A nanobody against ribosomal protein uS4

The starting design was a 118-residue nanobody modelled against small ribosomal subunit protein uS4 from Candidatus Berkelbacteria, lying along an acidic loop and its flanking helices. All structures and binding effects described here come from prediction rather than measurement.

Target sequence: MDKCSLCRKHGTKLFLKGVRCTSPKCAFTRRNYLPGDHGAKNQNPRKSEYGRQMQEKQKAKAEYGLREREFAKIFNNASKSREQTGEELLKLLELRFDNILYRLGWAVSRTQAKQLISHRKIMINDQPSNISSMVLKPHDKITPKKSDDIKVTKVTVPKWLKAEGKKTEALVDHVPLRTEIDTDLDEQLIIEFYRR

Starting nanobody: EVQLQESGGGLVQAGGSLRLSCAASGSSISNKKLGWYRQAPGKQREVVAVITPTGSAYYVDSVKGRFTISRDNAKNTVYLQMNSLKPEDTAVYYCNVLGNVRRPNEEWGKGTLVTVSS

Predicted structure:
Amino acid sequence: MDKCSLCRKHGTKLFLKGVRCTSPKCAFTRRNYLPGDHGAKNQNPRKSEYGRQMQEKQKAKAEYGLREREFAKIFNNASKSREQTGEELLKLLELRFDNILYRLGWAVSRTQAKQLISHRKIMINDQPSNISSMVLKPHDKITPKKSDDIKVTKVTVPKWLKAEGKKTEALVDHVPLRTEIDTDLDEQLIIEFYRR
Amino acid sequence: EVQLQESGGGLVQAGGSLRLSCAASGSSISNKKLGWYRQAPGKQREVVAVITPTGSAYYVDSVKGRFTISRDNAKNTVYLQMNSLKPEDTAVYYCNVLGNVRRPNEEWGKGTLVTVSS
């Protein structure tokens, strides 16, 4: 990589060519900013926008405990609803078996939820399941195999889930509305990342 | 950590309007998704409206068309414009940053009371 290209890549003069970096022949001097570089007063909105889009995707993956291949698959399924891709993405993420256990307070983290599921400690409609990525539907019933296998943490349970206070039992009441999804995600930025 | 303070509540007759403010301090909310919530006496706290960092807004059906959520990032503030108020809108209104479980009951503010008389 040519040394002036490194200056343009980082949006600042690195003085890698000595006297030439101070002359009018320096490529960075002729173009005193790199597209998308914040250090050059951010004159390139495309690079800044890509950074925001990438960060939002990475935030979503971290929040739901997903790797890129799995997250991209969920996004592809959501994108089949072109007019509602963002809302559909959030619905599919929320309806995951591991996420539902977390939202119920049956696990303190989505990692613990995956562990409970992989050990077949949770039943869906009275049948054990070890598939964390299973997408639940309205009227699905969720119960522990043994009530001693889980410790319920007191949390605000979303309205799209119904939890029975005296029994450790829950059901999916409805598909979550966008207003019922408690995430700090701007799904529009994620859509824009994948449309590149 | 961000701290949020609600204001703008009061007593208003049915059909009237109020504008609530949610002022943030401690850090910027420009990258945060924020929501207005309300809690009527004897009821659970419920979401009313949500606004994203890019300015997209969505509402529960009971307030759609009457309430408008907006943000002013320069003032680090989120607003709820409430028009055509009804007695069933009477509640304590709260704002909060959306997120997984970072907001137990102890992390909610005092809210601002809105009373709509008939």

Numbering is sequential along each chain, not by an antibody scheme. Binder Gly99, Lys33 and Thr54 hydrogen-bonded to the target loop's Asp182, Asp184 and Asp186, respectively. Binder Lys33 also formed a salt bridge with target Glu187, as did framework Glu46 with target Lys159. The binder's Tyr58 rested against target Arg178, and its Val47 and Val60 against target Thr179. This design served as the current lead until a mutant surpassed it.

The first mutant combined S56T and N105Q and was predicted to weaken binding greatly. Neither original residue had a steady target contact, and the mutant found no reliable pose, leaving these conservative substitutions' effect unexplained.

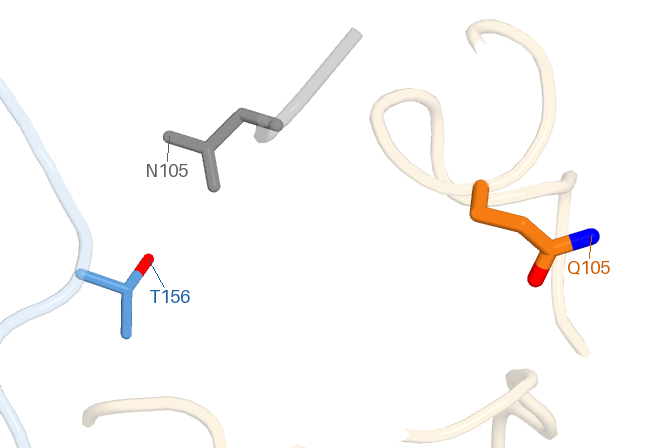
N105Q on the earlier pose near target Thr156, with the old side chain gray, the new one orange and target residues blue. These views use one predicted model apiece and draw its polar contacts as dashes; a bond that most other predictions lack is treated as absent in the text.

Y58W, in CDR2, was predicted to be strongly deleterious. Tyrosine had lain against target Arg178, whereas tryptophan gave no dependable placement. The larger ring may have fitted that site poorly.

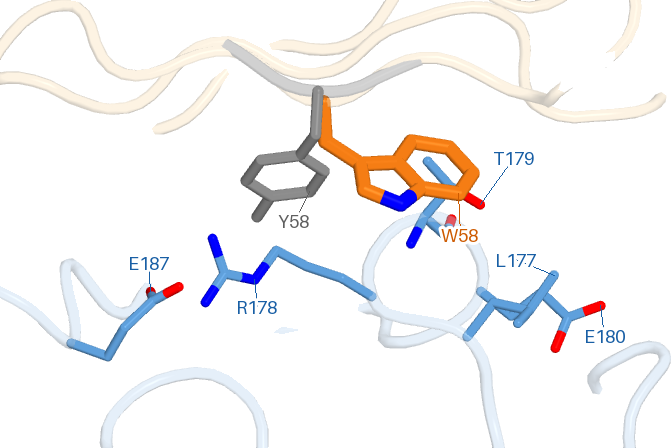
Y58W on the earlier pose, near target Arg178, Thr179 and Glu187.

With Y58M and G99Y, the modelled interaction got much weaker. Methionine removed the ring beside target Arg178, while tyrosine added bulk where the glycine backbone had bonded to target Asp182. Either could explain the uncertain pose.

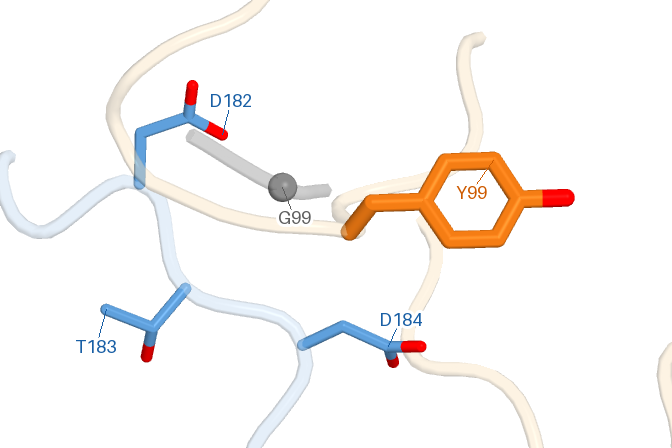
G99Y on the earlier pose, near target Asp182, Thr183 and Asp184.

The CDR3 substitutions L98I, N100S and V101T were together expected to reduce affinity sharply. Binder Leu98 and Asn100 had only grazed the acidic loop, while Val101 had packed against target Tyr102. No trustworthy pose emerged to distinguish their effects.

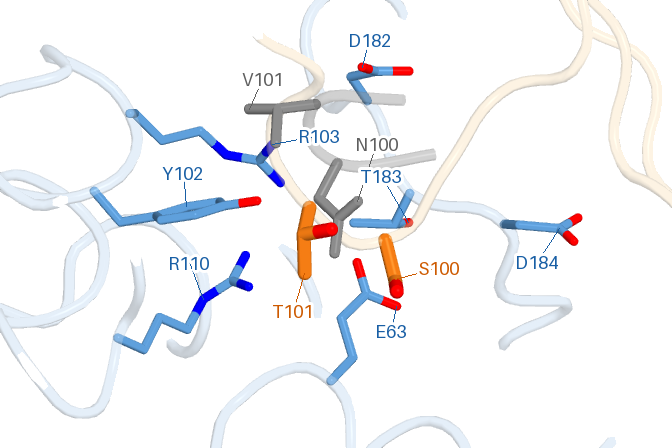
N100S and V101T on the earlier pose, near target Tyr102 and Asp182.

R102G was predicted to boost binding, and this mutant became the current lead. The binder's arginine had no consistent partner, and glycine merely brushed target Val155 and Thr156. The pose shifted, however, bringing binder Pro104 against target Thr153. Shedding a long, charged side chain and freeing the backbone probably let CDR3 settle differently.

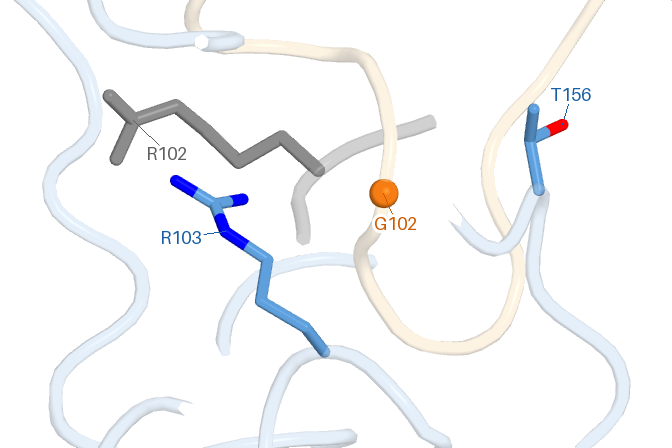
R102G, with the old binder laid onto the new pose, near target Arg103 and Thr156.

N100Y was predicted to diminish binding. Asparagine had skimmed target Phe15, whereas tyrosine packed against target Lys13 and hydrogen-bonded to its backbone. The added contacts did not explain the setback.

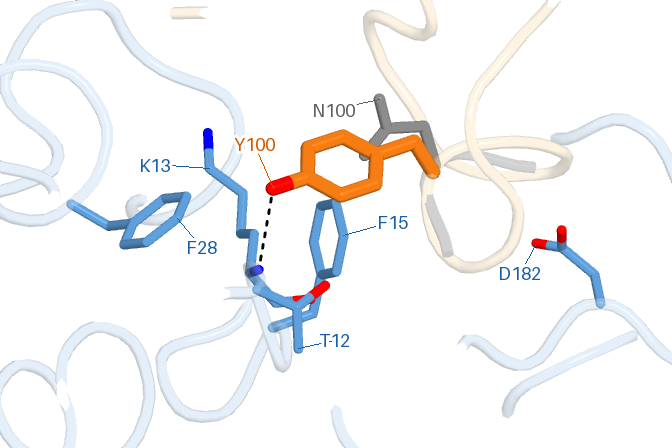
N100Y near target Thr12, Lys13 and Phe15.

Combining S56R, Y58L and N100Y was predicted to be highly deleterious, and no convincing pose remained. Binder Ser56 and Asn100 had offered little contact, but Tyr58 in the current lead both packed against and hydrogen-bonded to target Arg178. Losing its ring and hydroxyl was a plausible, unisolated cause.

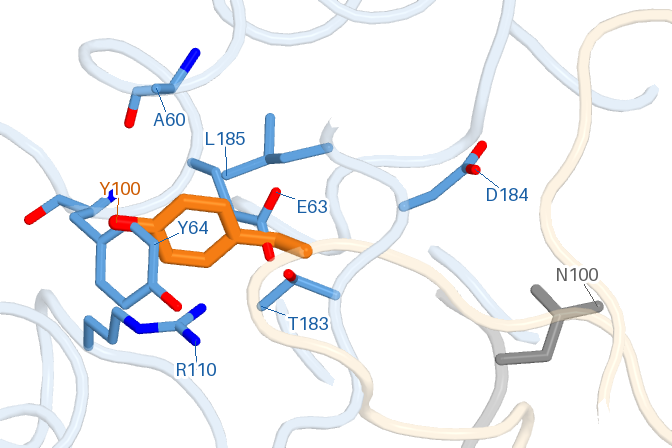
N100Y on the earlier pose, near target Glu63, Tyr64 and Asp184.

Y58F, G102A and R103D were predicted to weaken binding severely. Phenylalanine lacked the hydroxyl that could bond to target Arg178, alanine restricted the backbone at binder position 102, and aspartate reversed the charge of an arginine resting on target Phe15. Without a credible pose, these possible costs could not be separated.

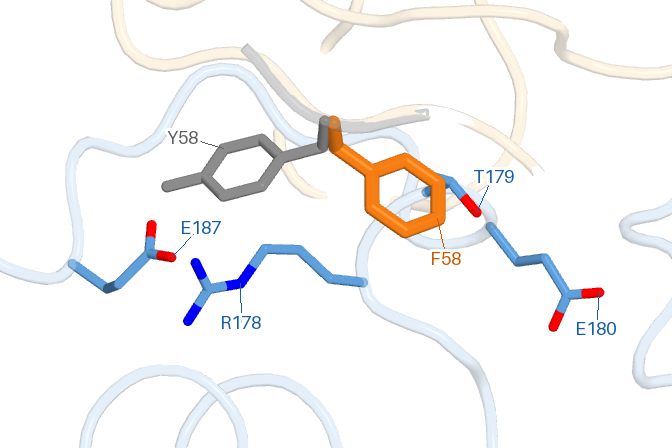
Y58F on the earlier pose, near target Arg178 and Glu187.

For Y59H, L98A and N105V, the modelled interaction got far weaker. The binder lost light contacts from position 59 to target Thr179 and from position 105 to target Thr22, while Ala98 still grazed the acidic loop. The pose shifted, adding contacts with target Asp182 but placing binder Lys33 near target Arg178, where like charges may have repelled.

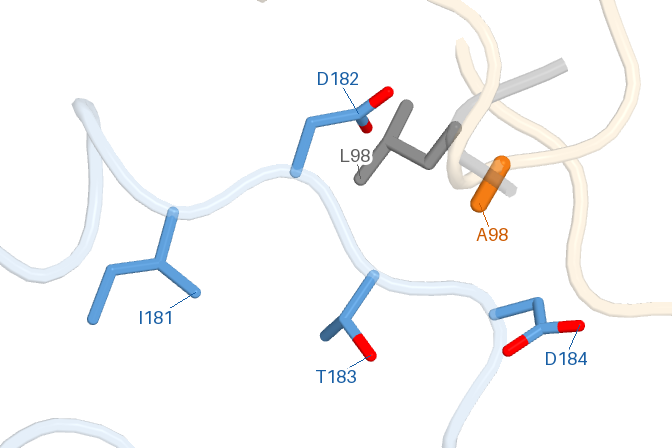
L98A beside target Ile181 through Asp184.

A mutant carrying Y58R, Y59G and P104I was expected to reduce affinity. Binder Arg58 kept packing against target Arg178 and traded the hydrogen bond there for a salt bridge with target Glu87. Binder Gly59 still skimmed target Thr179, and Ile104 reached target Val19 and Val108 while leaving Val155. Binder Lys33 again approached target Arg178, so crowded positive charge may have outweighed the gains.

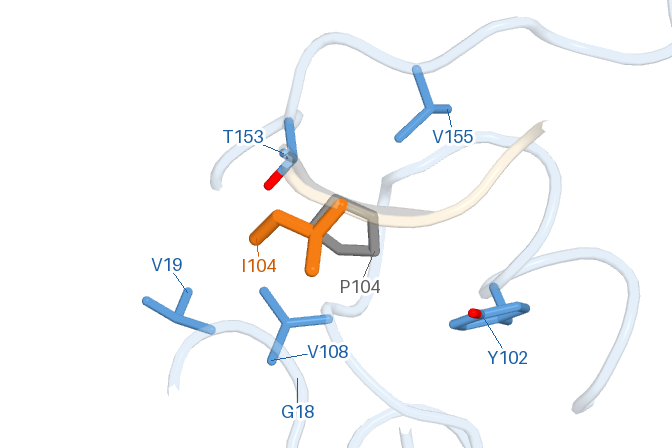
P104I near target Val19, Val108, Thr153 and Val155.

G99P with N100Y was predicted to diminish binding greatly. Proline pressed against target Asp182 and Asp184, which glycine had lightly touched, while tyrosine only grazed Asp182. Binder Thr52 gained a hydrogen bond to target Asp186, but the salt bridges to target Glu187 and Lys159 disappeared. The rigid proline may have disturbed the wider fit.

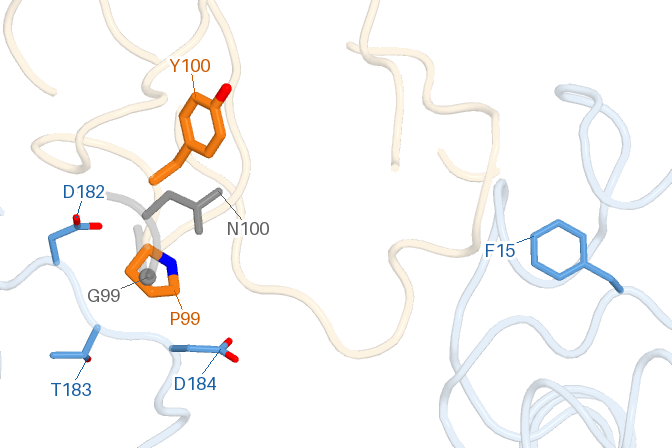
G99P and N100Y near target Phe15, Asp182 and Asp184.

V50T and P104L were predicted to be very deleterious. Binder Val50 had no regular target contact, whereas Pro104 had sat against target Thr153 and Val155. The mutant could not be placed reliably, so the cause remained unclear.

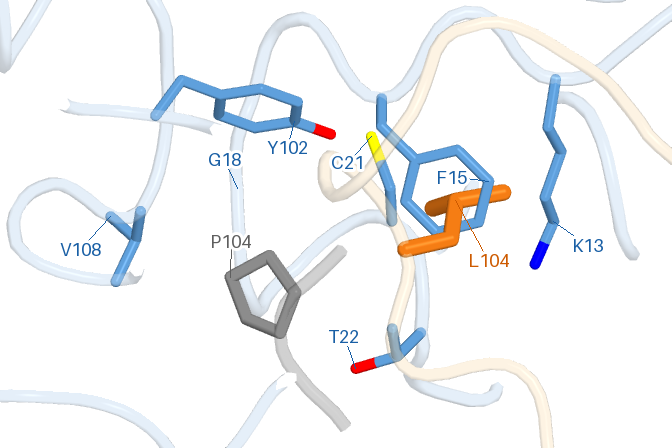
P104L on the earlier pose, near target Phe15, Thr22 and Val108.

P53S, N100Y and V101T together were predicted to strengthen binding greatly, and all were carried forward in the current lead. Where proline had lacked a steady contact, binder Ser53 hydrogen-bonded to target Asp186 through both backbone and side chain, and neighboring Thr52 also engaged that aspartate. Binder Thr101 bonded similarly to target Asp182, replacing valine's packing against target Thr156, while Tyr100 settled onto target Phe15. A hydroxyl and a backbone amide can jointly grip a carboxylate, which probably suited this acidic loop. No single substitution could be credited, and both N100Y and V101T had appeared in unfavorable mutants.

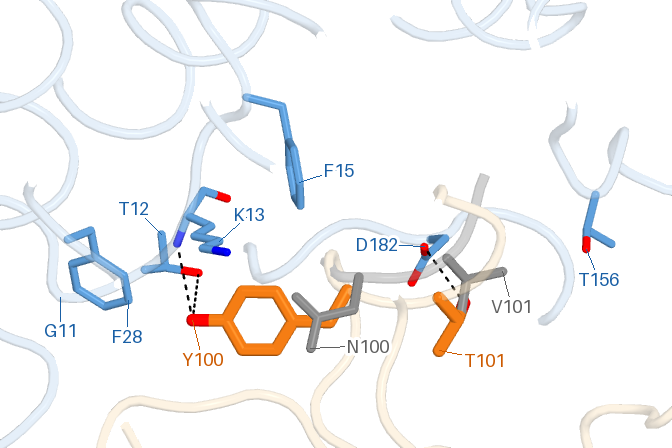
N100Y and V101T near target Phe15, Thr156 and Asp182.

K33N with S56R was expected to enhance affinity, and the current lead took on both. Binder Asn33 gave up lysine's salt bridge with target Glu187 but hydrogen-bonded to the backbone of target Thr183 and Leu185. Binder Arg56 reached target Gln188, where serine had made no steady contact. Elsewhere, binder Ser53 gained a bond to target Arg52 and Tyr58 met target Glu87, although binder Lys32 lost its bond to target Gly11. A neutral amide may have suited a site near target Arg178, but the substitutions were not separated.

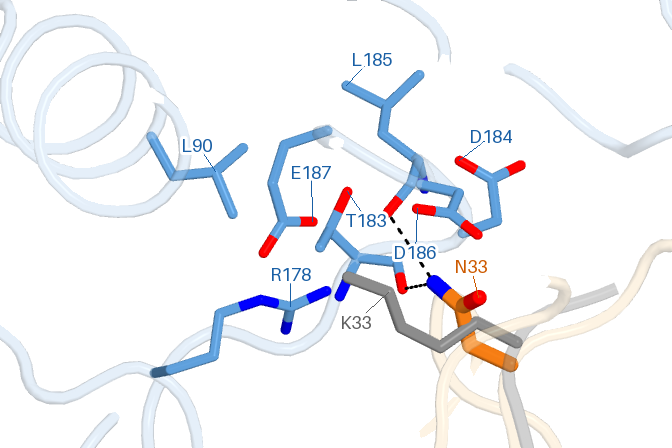
K33N near target Arg178, Thr183, Leu185 and Glu187.

P104F was predicted to be neutral and was not retained. Proline had by then only skimmed target Thr153 and Lys154, while phenylalanine packed against target Phe15. The aromatic contact apparently offered no net advantage.

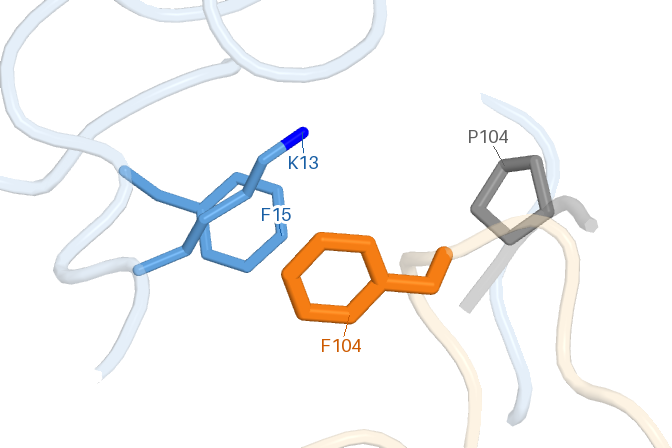
P104F, with the old binder laid onto the new pose, near target Lys13 and Phe15.

T54K and G99H were predicted to weaken binding drastically, leaving no reliable pose. Binder Thr54 had hydrogen-bonded to target Asp186 and packed against target Leu189, while the Gly99 backbone had bonded to target Asp182. Despite its complementary charge, lysine probably could not reproduce threonine's compact grip, and histidine may have crowded the loop.

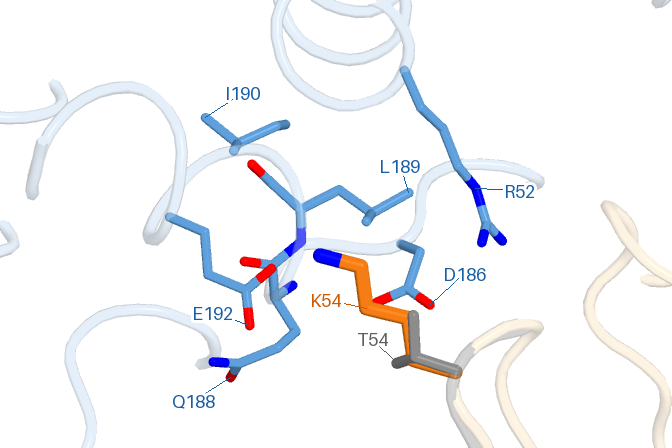
T54K on the earlier pose, near target Arg52, Asp186 and Leu189.

Y100I left predicted binding about the same, and the current lead kept its tyrosine. That residue had hydrogen-bonded to target Thr12 and Lys13 and packed against Lys13 and Phe15. Isoleucine merely brushed target Asp182, while binder Pro104 gained contact with target Thr22. The tyrosine's contacts thus appeared dispensable.

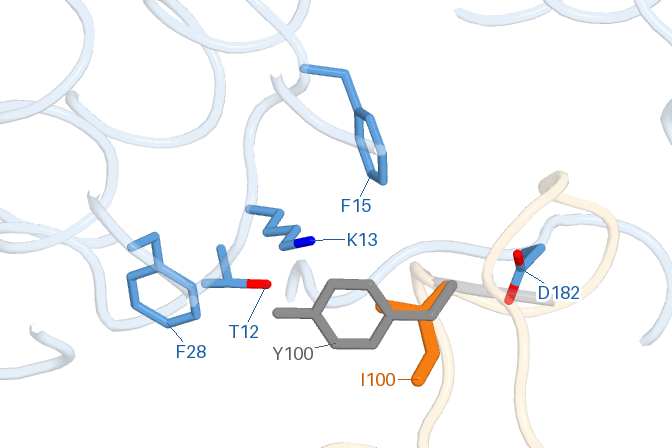
Y100I near target Thr12, Lys13, Phe15 and Asp182.

The best design overall carried K33N, P53S, S56R, N100Y, V101T and R102G. It had a confidently modelled interface and was predicted to bind far more strongly than the starting nanobody.

Final nanobody: EVQLQESGGGLVQAGGSLRLSCAASGSSISNKNLGWYRQAPGKQREVVAVITSTGRAYYVDSVKGRFTISRDNAKNTVYLQMNSLKPEDTAVYYCNVLGYTGRPNEEWGKGTLVTVSS

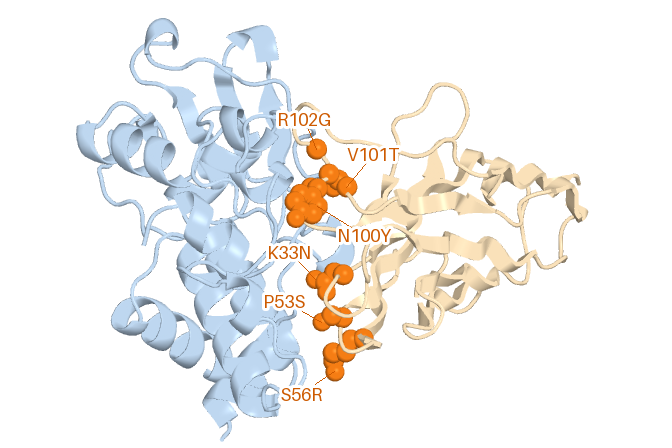
The final complex, with the target pale blue, the binder pale orange and the changed side chains as orange spheres.

The predictions favored a binder that meets the target's acidic loop with compact hydrogen-bonding residues: Ser53 and Thr54 at target Asp186, Thr101 and the Gly99 backbone at target Asp182, and Asn33 along the loop's backbone. Around these, they favored Tyr58 against target Arg178, Val47 and Val60 against target Thr179, Glu46 paired with target Lys159, and Arg56 on target Gln188. Glycine at binder position 102 allowed a backbone hydrogen bond to target Thr156, while positions 100 and 104 tolerated some hydrophobic alternatives.

Every mutant replacing binder Tyr58, Gly99 or Thr54 was predicted to bind less well, though only Y58W was examined alone. The models also disfavored poses that brought positive charge near target Arg178, and extra contacts from large side chains did not reliably improve predicted binding.